# Mutating a nanobody against a Thalassomonas transcriptional regulator

The starting design was a 113-residue nanobody directed at a helix-turn-helix transcriptional regulator from Thalassomonas, or possibly one domain of it.

Target: MSSAEQLLQFNESIRAEPLLPFTITPVKPVETLTAKELFFIHQLDKITAEHHHDLLFNSSVAAKLLATSQRQLHRKLTQLFQKNFTQYLGQYRLARALPLLKTGLQIVLICDMVGFSSPSYFAKCFKKTYGITPKQFQQGKR

Starting nanobody: QVQLQESGGGLVQPGGSLRLSCAASGTNSRLNDAGWYRQAPGKERELVASIYPGGIIWYAESVEGRFTISRDNVKNTLYLQMNSLKPEDTAMYYCRDMDYDSWGQGTQVTVSS

Folding the sequences together gives this model.
Amino acid sequence: MSSAEQLLQFNESIRAEPLLPFTITPVKPVETLTAKELFFIHQLDKITAEHHHDLLFNSSVAAKLLATSQRQLHRKLTQLFQKNFTQYLGQYRLARALPLLKTGLQIVLICDMVGFSSPSYFAKCFKKTYGITPKQFQQGKR
Amino acid sequence: QVQLQESGGGLVQPGGSLRLSCAASGTNSRLNDAGWYRQAPGKERELVASIYPGGIIWYAESVEGRFTISRDNVKNTLYLQMNSLKPEDTAMYYCRDMDYDSWGQGTQVTVSS
């Protein structure tokens, strides 16, 4: 199946269903995105879901998995998210920690599961992003 | 670019109520991870209420039970209902979109008799 046929099938599937959630929201409203942009965002979310736990996951690996160059990956990330890859991945890892924190798992384990090398750095980044510590988030009400 | 505009501040007597609004405009701000901060004269800015994906809400102890944070996803607007206001609630209140680290200009709340 050609790349054009894959994009057409993907575009038809999303128009028949509610828009799929993305972990990192693009800067343009989803309804204004082209099919090619939606395909890229979906593929990036998919590989990041599969690999974010891996400390060796970086822009070089991501570019290879997306069959593109690092320069092209950077351009698309800037255009669609106003982020470089390090920022995209870091925010992705923090966002994936949120549902895990509500499970009652130990913060050390969650840190490792989402791909942070150090629990203290995880807590620092989490508080910088969300305004509260991981422990405070675990204690929050639904 | 994400732009935030707070409104609803003002002068109110102790025990009164105010409702703050934060309207998000720009490309795709949905305030999924967002909060209200306040800064009183001579003090550091502090988070008083925040909302996260899955409907998770956090309040500072000083406002719990008196303040209610909520979000309207259709209007892309974050609210802070402030009841039983006290003089120590007097501050400039700021809205923050945590996904973009974006801040509004602030709205003044003054609680005095």

Numbering is sequential along each chain, not by an antibody scheme. All structures and effects on binding were computed, not measured.

The nanobody's CDR2 loop lay across a largely hydrophobic patch, with Tyr52, Pro53, Ile56 and Trp58 covering target Leu98, Tyr130, Ile132 and Phe137. In CDR3, Arg96 hydrogen-bonded to the backbone of target Lys128 and Thr129, and Tyr100 rested against target Val27. CDR1 touched the same target loop at Val27 and Pro29. Each variant was built on the baseline, the best design up to that point.

## Gly54Phe/Ile57Thr

Predicted affinity for the Gly54Phe/Ile57Thr variant went up. Gly54 had only grazed target Arg142, whereas the new ring lay against target Pro99, plausibly burying more nonpolar surface. Thr57 lost the backbone hydrogen bond Ile57 had made with target Lys141. The pose also shifted, bringing CDR3 against target Phe81 and Lys83, so neither mutation could take sole credit. This became the baseline.

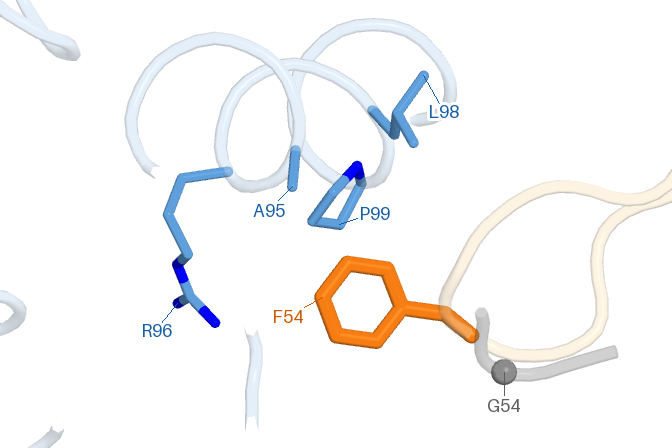
Gly54Phe near target Ala95 and Pro99, with the old binder laid onto the new pose (old side chain gray, new orange, target blue). Here and below, any dashes link polar atoms that lie close in one sampled model; the text goes by what most predictions agree on, which may be fewer bonds.

## Ile56Val/Asp99Glu

With Ile56Val/Asp99Glu, the binder was predicted to hold the target about as tightly. Val56 kept the contacts with target Lys102 and Phe137. In a shifted pose, the longer Glu99 hydrogen-bonded to target Thr25, but the binder's Tyr100 left target Phe81 and Lys83. Gains and losses may have cancelled, and the baseline stood.

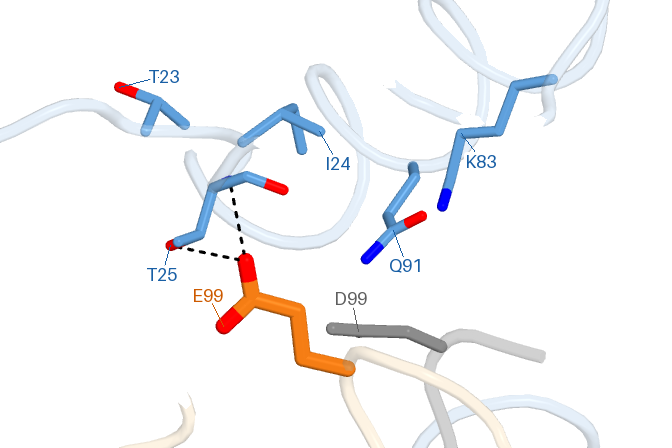
Asp99Glu near target Thr25, Lys83 and Gln91.

## Tyr52Leu

Tyr52Leu, evaluated alone, gave a tighter predicted binder than the baseline. Leucine gave up tyrosine's hydrogen bond to the target Tyr130 backbone and its contact with Ile132, but nestled among target Leu98, Tyr130 and Phe137. The binder's Phe54 and Trp58 also gained target Ala95 and Phe137, respectively. A compact hydrophobic side chain apparently seated the loop better, and it was carried forward.

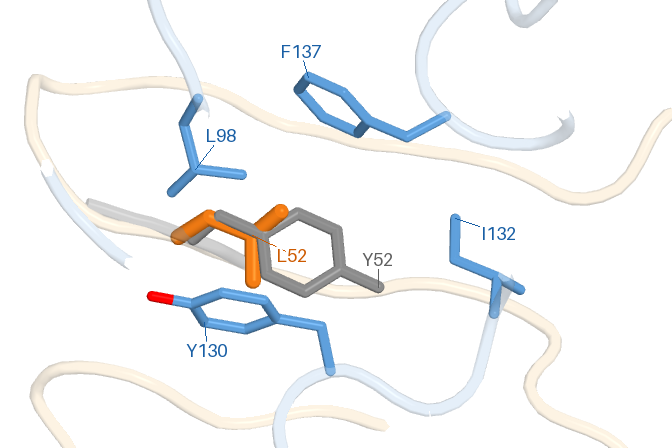
Tyr52Leu among target Leu98, Tyr130, Ile132 and Phe137.

## Pro53Asp/Ile56Pro

The Pro53Asp/Ile56Pro variant was predicted to be a far worse binder, with no reliable placement on the target. Pro53 had touched target Ala95 and Leu98, and Ile56 had covered Leu98 and Phe137. A charge beside this greasy surface could be costly, as could a proline constraining the loop.

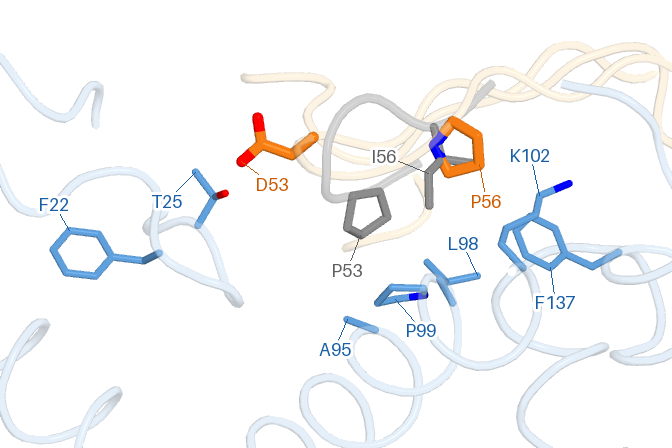
Pro53Asp/Ile56Pro laid onto the earlier pose, near target Ala95, Leu98 and Phe137.

## Phe54Val/Tyr100Asn

Phe54Val/Tyr100Asn greatly weakened the predicted interaction, leaving the pose uncertain. Phe54 had covered target Ala95 and Pro99, while Tyr100 had leaned on target Val27 and Lys83. The smaller replacements probably could not span those surfaces, though their effects were not separated.

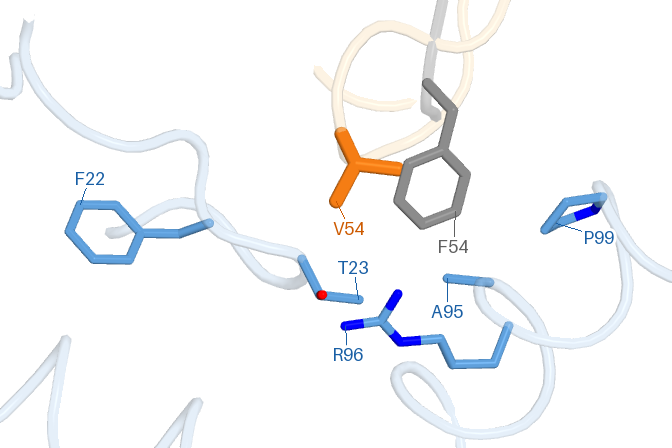
Phe54Val near target Ala95, Arg96 and Pro99.

## Arg96Lys/Asp99Glu

Engineered into the baseline, Arg96Lys/Asp99Glu loosened predicted binding sharply. Glu99 formed a salt bridge with target Lys83, but Lys96 lost arginine's hydrogen bonds to the backbone of target Lys128 and Thr129. Since Glu99 had been tolerated in an earlier setting, suspicion fell on Lys96: it keeps the charge but lacks the broad guanidinium group that can bridge neighboring carbonyls.

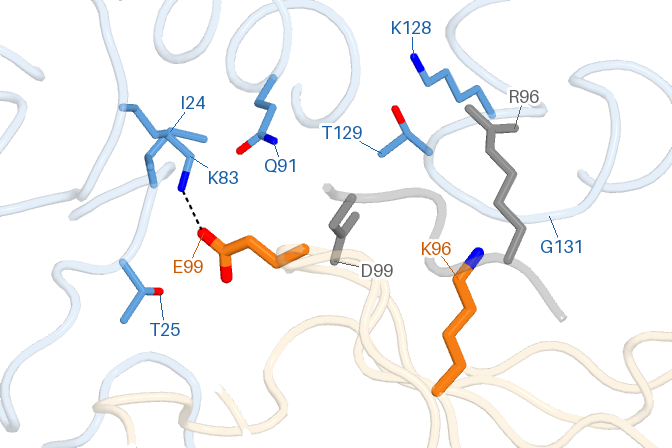
Arg96Lys/Asp99Glu near target Lys83, Lys128 and Thr129.

## Pro53Asn/Asp99Gln

Predicted affinity rose with Pro53Asn/Asp99Gln. Asn53 traded proline's contacts with target Ala95 and Leu98 for a hydrogen bond to the target Thr23 backbone. Gln99 kept its main-chain bonds to target Lys83 and Gln91 and added hydrogen bonds to Thr23 and Thr25. CDR1 also gained backbone pairing with target Val27 and Lys28. Neutral amides both donate and accept hydrogen bonds, which may suit this exposed target loop. The pair entered the baseline together.

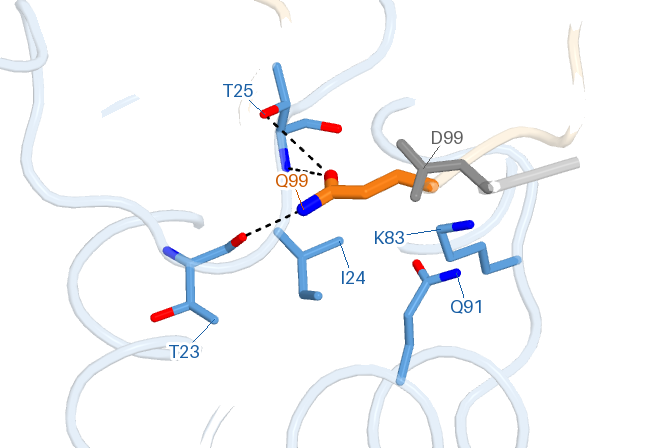
Asp99Gln beside target Thr23, Ile24 and Thr25.

## Arg30Ser/Asn32Asp

With Arg30Ser/Asn32Asp, the modelled binder held less tightly. Ser30 lost arginine's hydrogen bond to the target Leu20 backbone. Asp32 still bonded to target Thr25 but no longer to the Phe22 backbone, consistent with a carboxylate being unable to donate a hydrogen bond as an amide does.

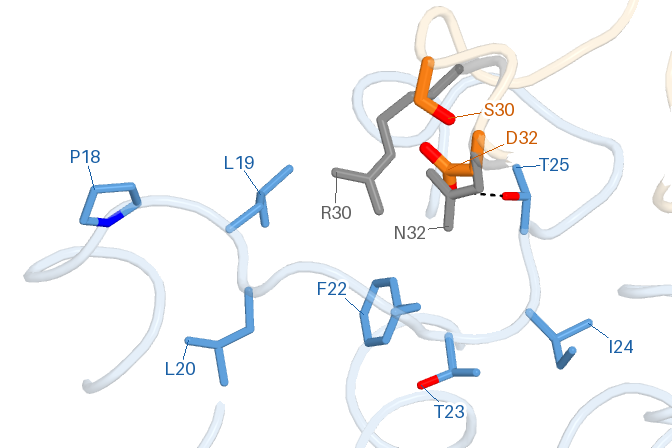
Arg30Ser/Asn32Asp near target Leu20, Phe22 and Thr25.

## Gly26Leu/Arg96Leu

Next came Gly26Leu/Arg96Leu, a looser predicted binder than the baseline. Gly26 had only brushed target Pro29, and neither leucine found a lasting contact. The bonds to target Lys128 and Thr129 disappeared, as did CDR1's backbone pairing. This again suggested a role for the binder's Arg96.

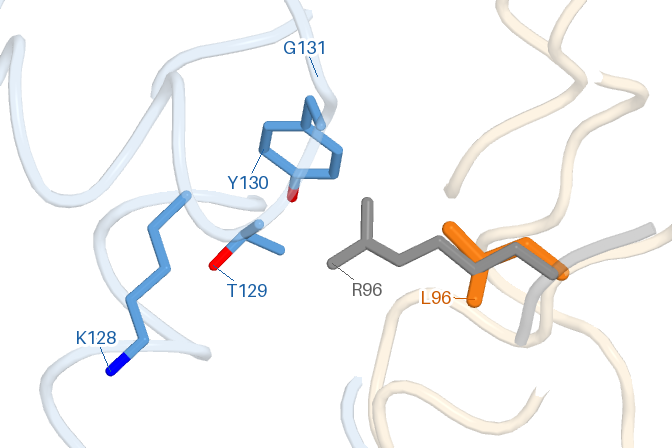
Arg96Leu near target Lys128 and Thr129.

## Asn28Arg/Leu52Asn

Against this target, Asn28Arg/Leu52Asn was predicted to bind far worse, and no dependable pose emerged. Asn28 had paired with target Val27 through its backbone, which arginine could in principle also do. The likelier problem was polar Asn52 facing target Leu98, Tyr130 and Phe137.

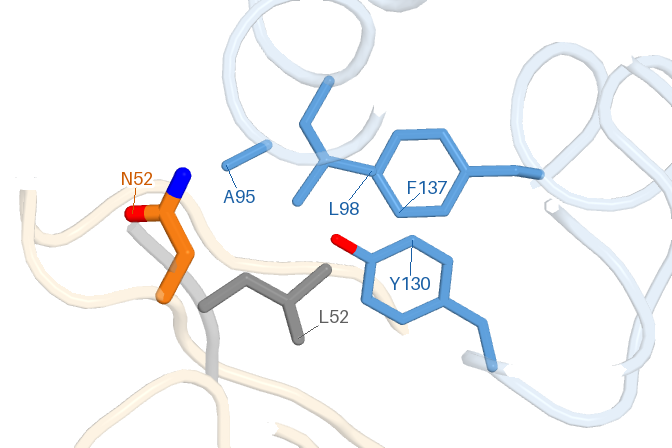
Leu52Asn near target Leu98, Tyr130 and Phe137.

## Leu52Arg/Tyr100Glu

Leu52Arg/Tyr100Glu severely weakened the computed interaction, and the binder could not be placed with confidence. Both mutations put charges where side chains had made nonpolar contacts: Leu52 in the patch around target Leu98, and Tyr100 against target Val27 and Phe81. Burying either charge would probably mean shedding water for little return.

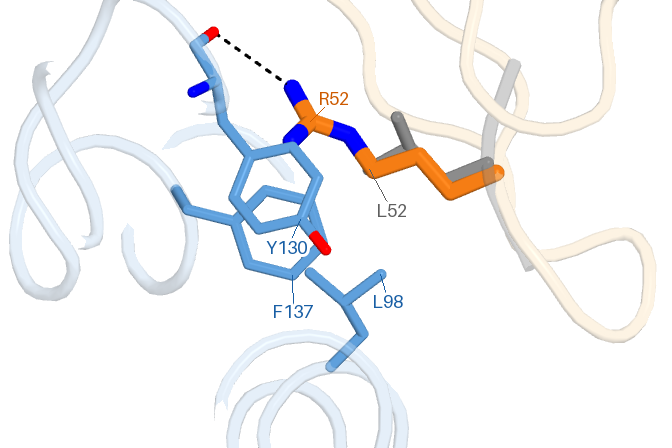
Leu52Arg near target Leu98, Tyr130 and Phe137.

## Ser29Gly/Phe54Leu

Introducing Ser29Gly/Phe54Leu loosened predicted binding. Gly29 exchanged serine's contacts with target Pro29 and Val30 for a backbone bond to Val27, while the binder's Thr27 and Asn28 lost theirs. Leu54 failed to hold the target Ala95, Arg96 and Pro99 surface that phenylalanine had covered, hinting that hydrophobicity without the broad ring was insufficient.

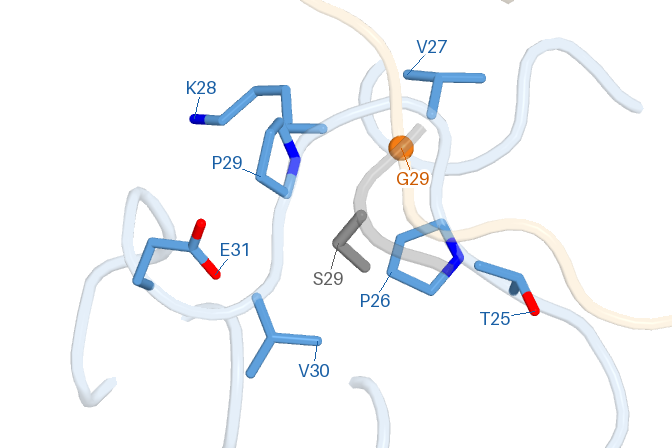
Ser29Gly near target Val27, Pro29 and Val30.

## Tyr100Glu

Predicted affinity for Tyr100Glu alone went down. Tyrosine had lain against target Val27, Phe81 and Lys83 and hydrogen-bonded to the Thr25 and Phe81 backbone. Glutamate kept none of this, despite the nearby lysine, and the pose shifted. The drop was milder than with Leu52Arg/Tyr100Glu, implying that Arg52 had done additional harm.

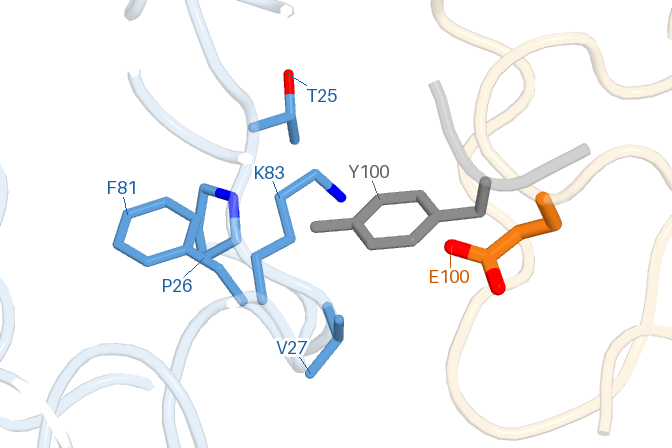
Tyr100Glu near target Val27, Phe81 and Lys83.

## Gly26His/Ser29Glu

With Gly26His/Ser29Glu, the binder appeared about as tight in the model, and the baseline stayed. His26, like glycine, only skimmed target Pro29, and Glu29 made lighter contact than serine had. The backbone bonds from the binder's Thr27 and Asn28 vanished without evident cost, so their loss alone probably did not explain other declines.

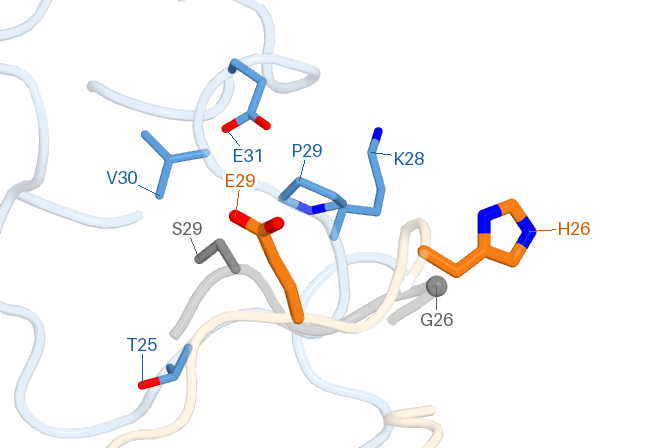
Gly26His/Ser29Glu near target Lys28, Pro29 and Val30.

## Gly26Pro/Asp33Gly

The Gly26Pro/Asp33Gly variant proved a looser binder in the prediction. Pro26 made no stable contact, Gly33 lost aspartate's contact with target Tyr130, and CDR1's backbone pairing went too. That missing contact or an altered loop shape could have been responsible, since proline and glycine both change backbone freedom.

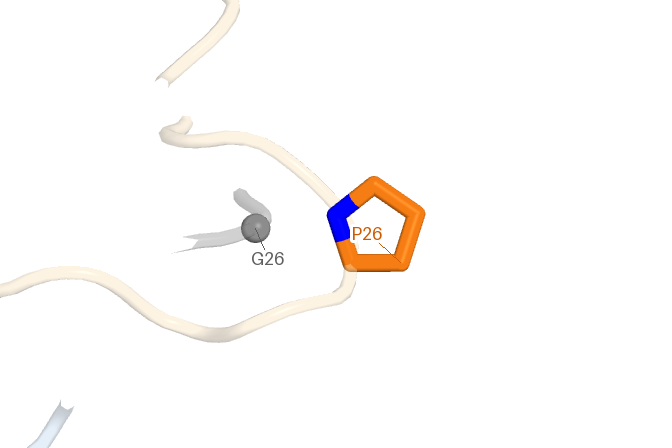
Gly26Pro, with the old binder laid onto the new pose and no target residue close enough to draw.

## Met98Leu/Tyr100Leu

Met98Leu/Tyr100Leu was predicted to be a far worse binder than the baseline. Leu98 of the binder still touched target Tyr130, as methionine had, but Leu100 lost all of tyrosine's contacts and the pose moved. Position 100 seemed to need more than a nonpolar side chain, although Met98Leu may have contributed.

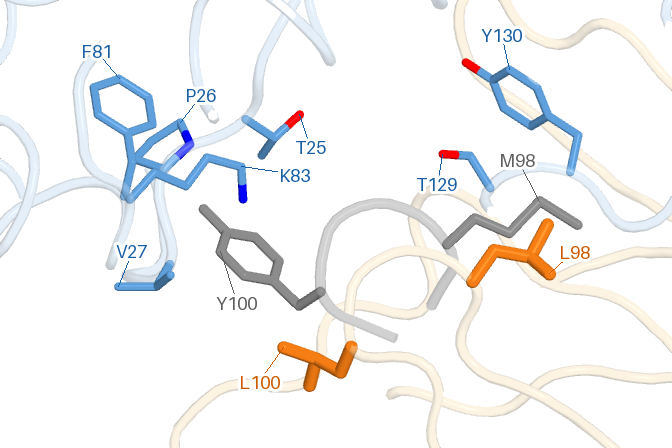
Met98Leu/Tyr100Leu near target Val27, Phe81 and Tyr130.

## Arg30Thr/Thr57Arg

Arg30Thr/Thr57Arg left predicted binding about the same and was not kept. Thr30 replaced arginine's hydrogen bond to target Leu20 with simple contact. Arg57 formed a salt bridge with target Glu17, whereas threonine had only grazed the target. Either the changes offset each other or neither mattered much.

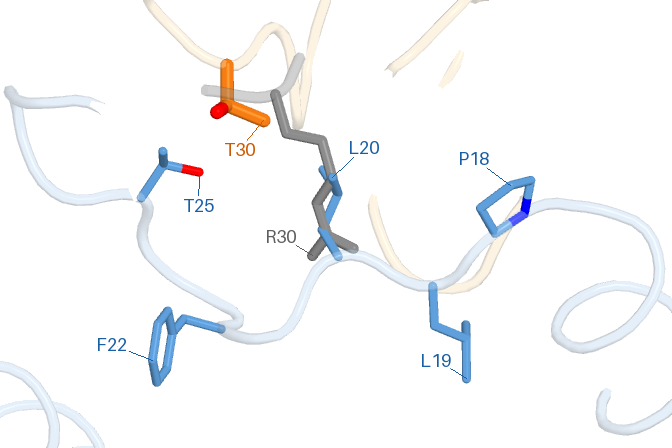
Arg30Thr near target Leu20 and Phe22.

## The final design

The best design carried Tyr52Leu/Pro53Asn/Gly54Phe/Ile57Thr/Asp99Gln. Its predicted binding was far better than the starting design's, and its interface was modelled with confidence.

Final nanobody: QVQLQESGGGLVQPGGSLRLSCAASGTNSRLNDAGWYRQAPGKERELVASILNFGITWYAESVEGRFTISRDNVKNTLYLQMNSLKPEDTAMYYCRDMQYDSWGQGTQVTVSS

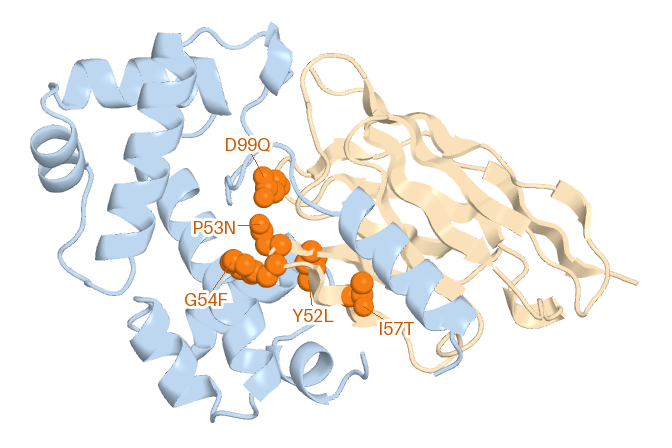
The whole final complex, with the target pale blue, the binder pale orange and side chains that differ from the start as orange spheres.

## What this target wants from a binder

The predictions favored a hydrophobic CDR2 over target Leu98, Pro99, Tyr130 and Phe137: compact leucine at binder position 52 and a phenylalanine ring at 54, flanked by Ile56 and Trp58. Along the target loop from Phe22 to Thr25, they favored neutral amides at binder positions 32, 53 and 99. In CDR3, they favored Arg96 for the backbone of target Lys128 and Thr129, and Tyr100 for both its ring and its hydrogen bonding near target Val27 and Phe81. Only Leu52 and Tyr100 were supported by single mutations; the rest was inferred from pairs and contacts.

Binder positions 26, 29, 30 and 57 accepted some substitutions. The predictions argued against polar or charged residues at 52, smaller side chains at 54, replacing Arg96 or Tyr100, and, less certainly, new prolines at 26 or 56. Neither variant that gained a salt bridge improved predicted binding.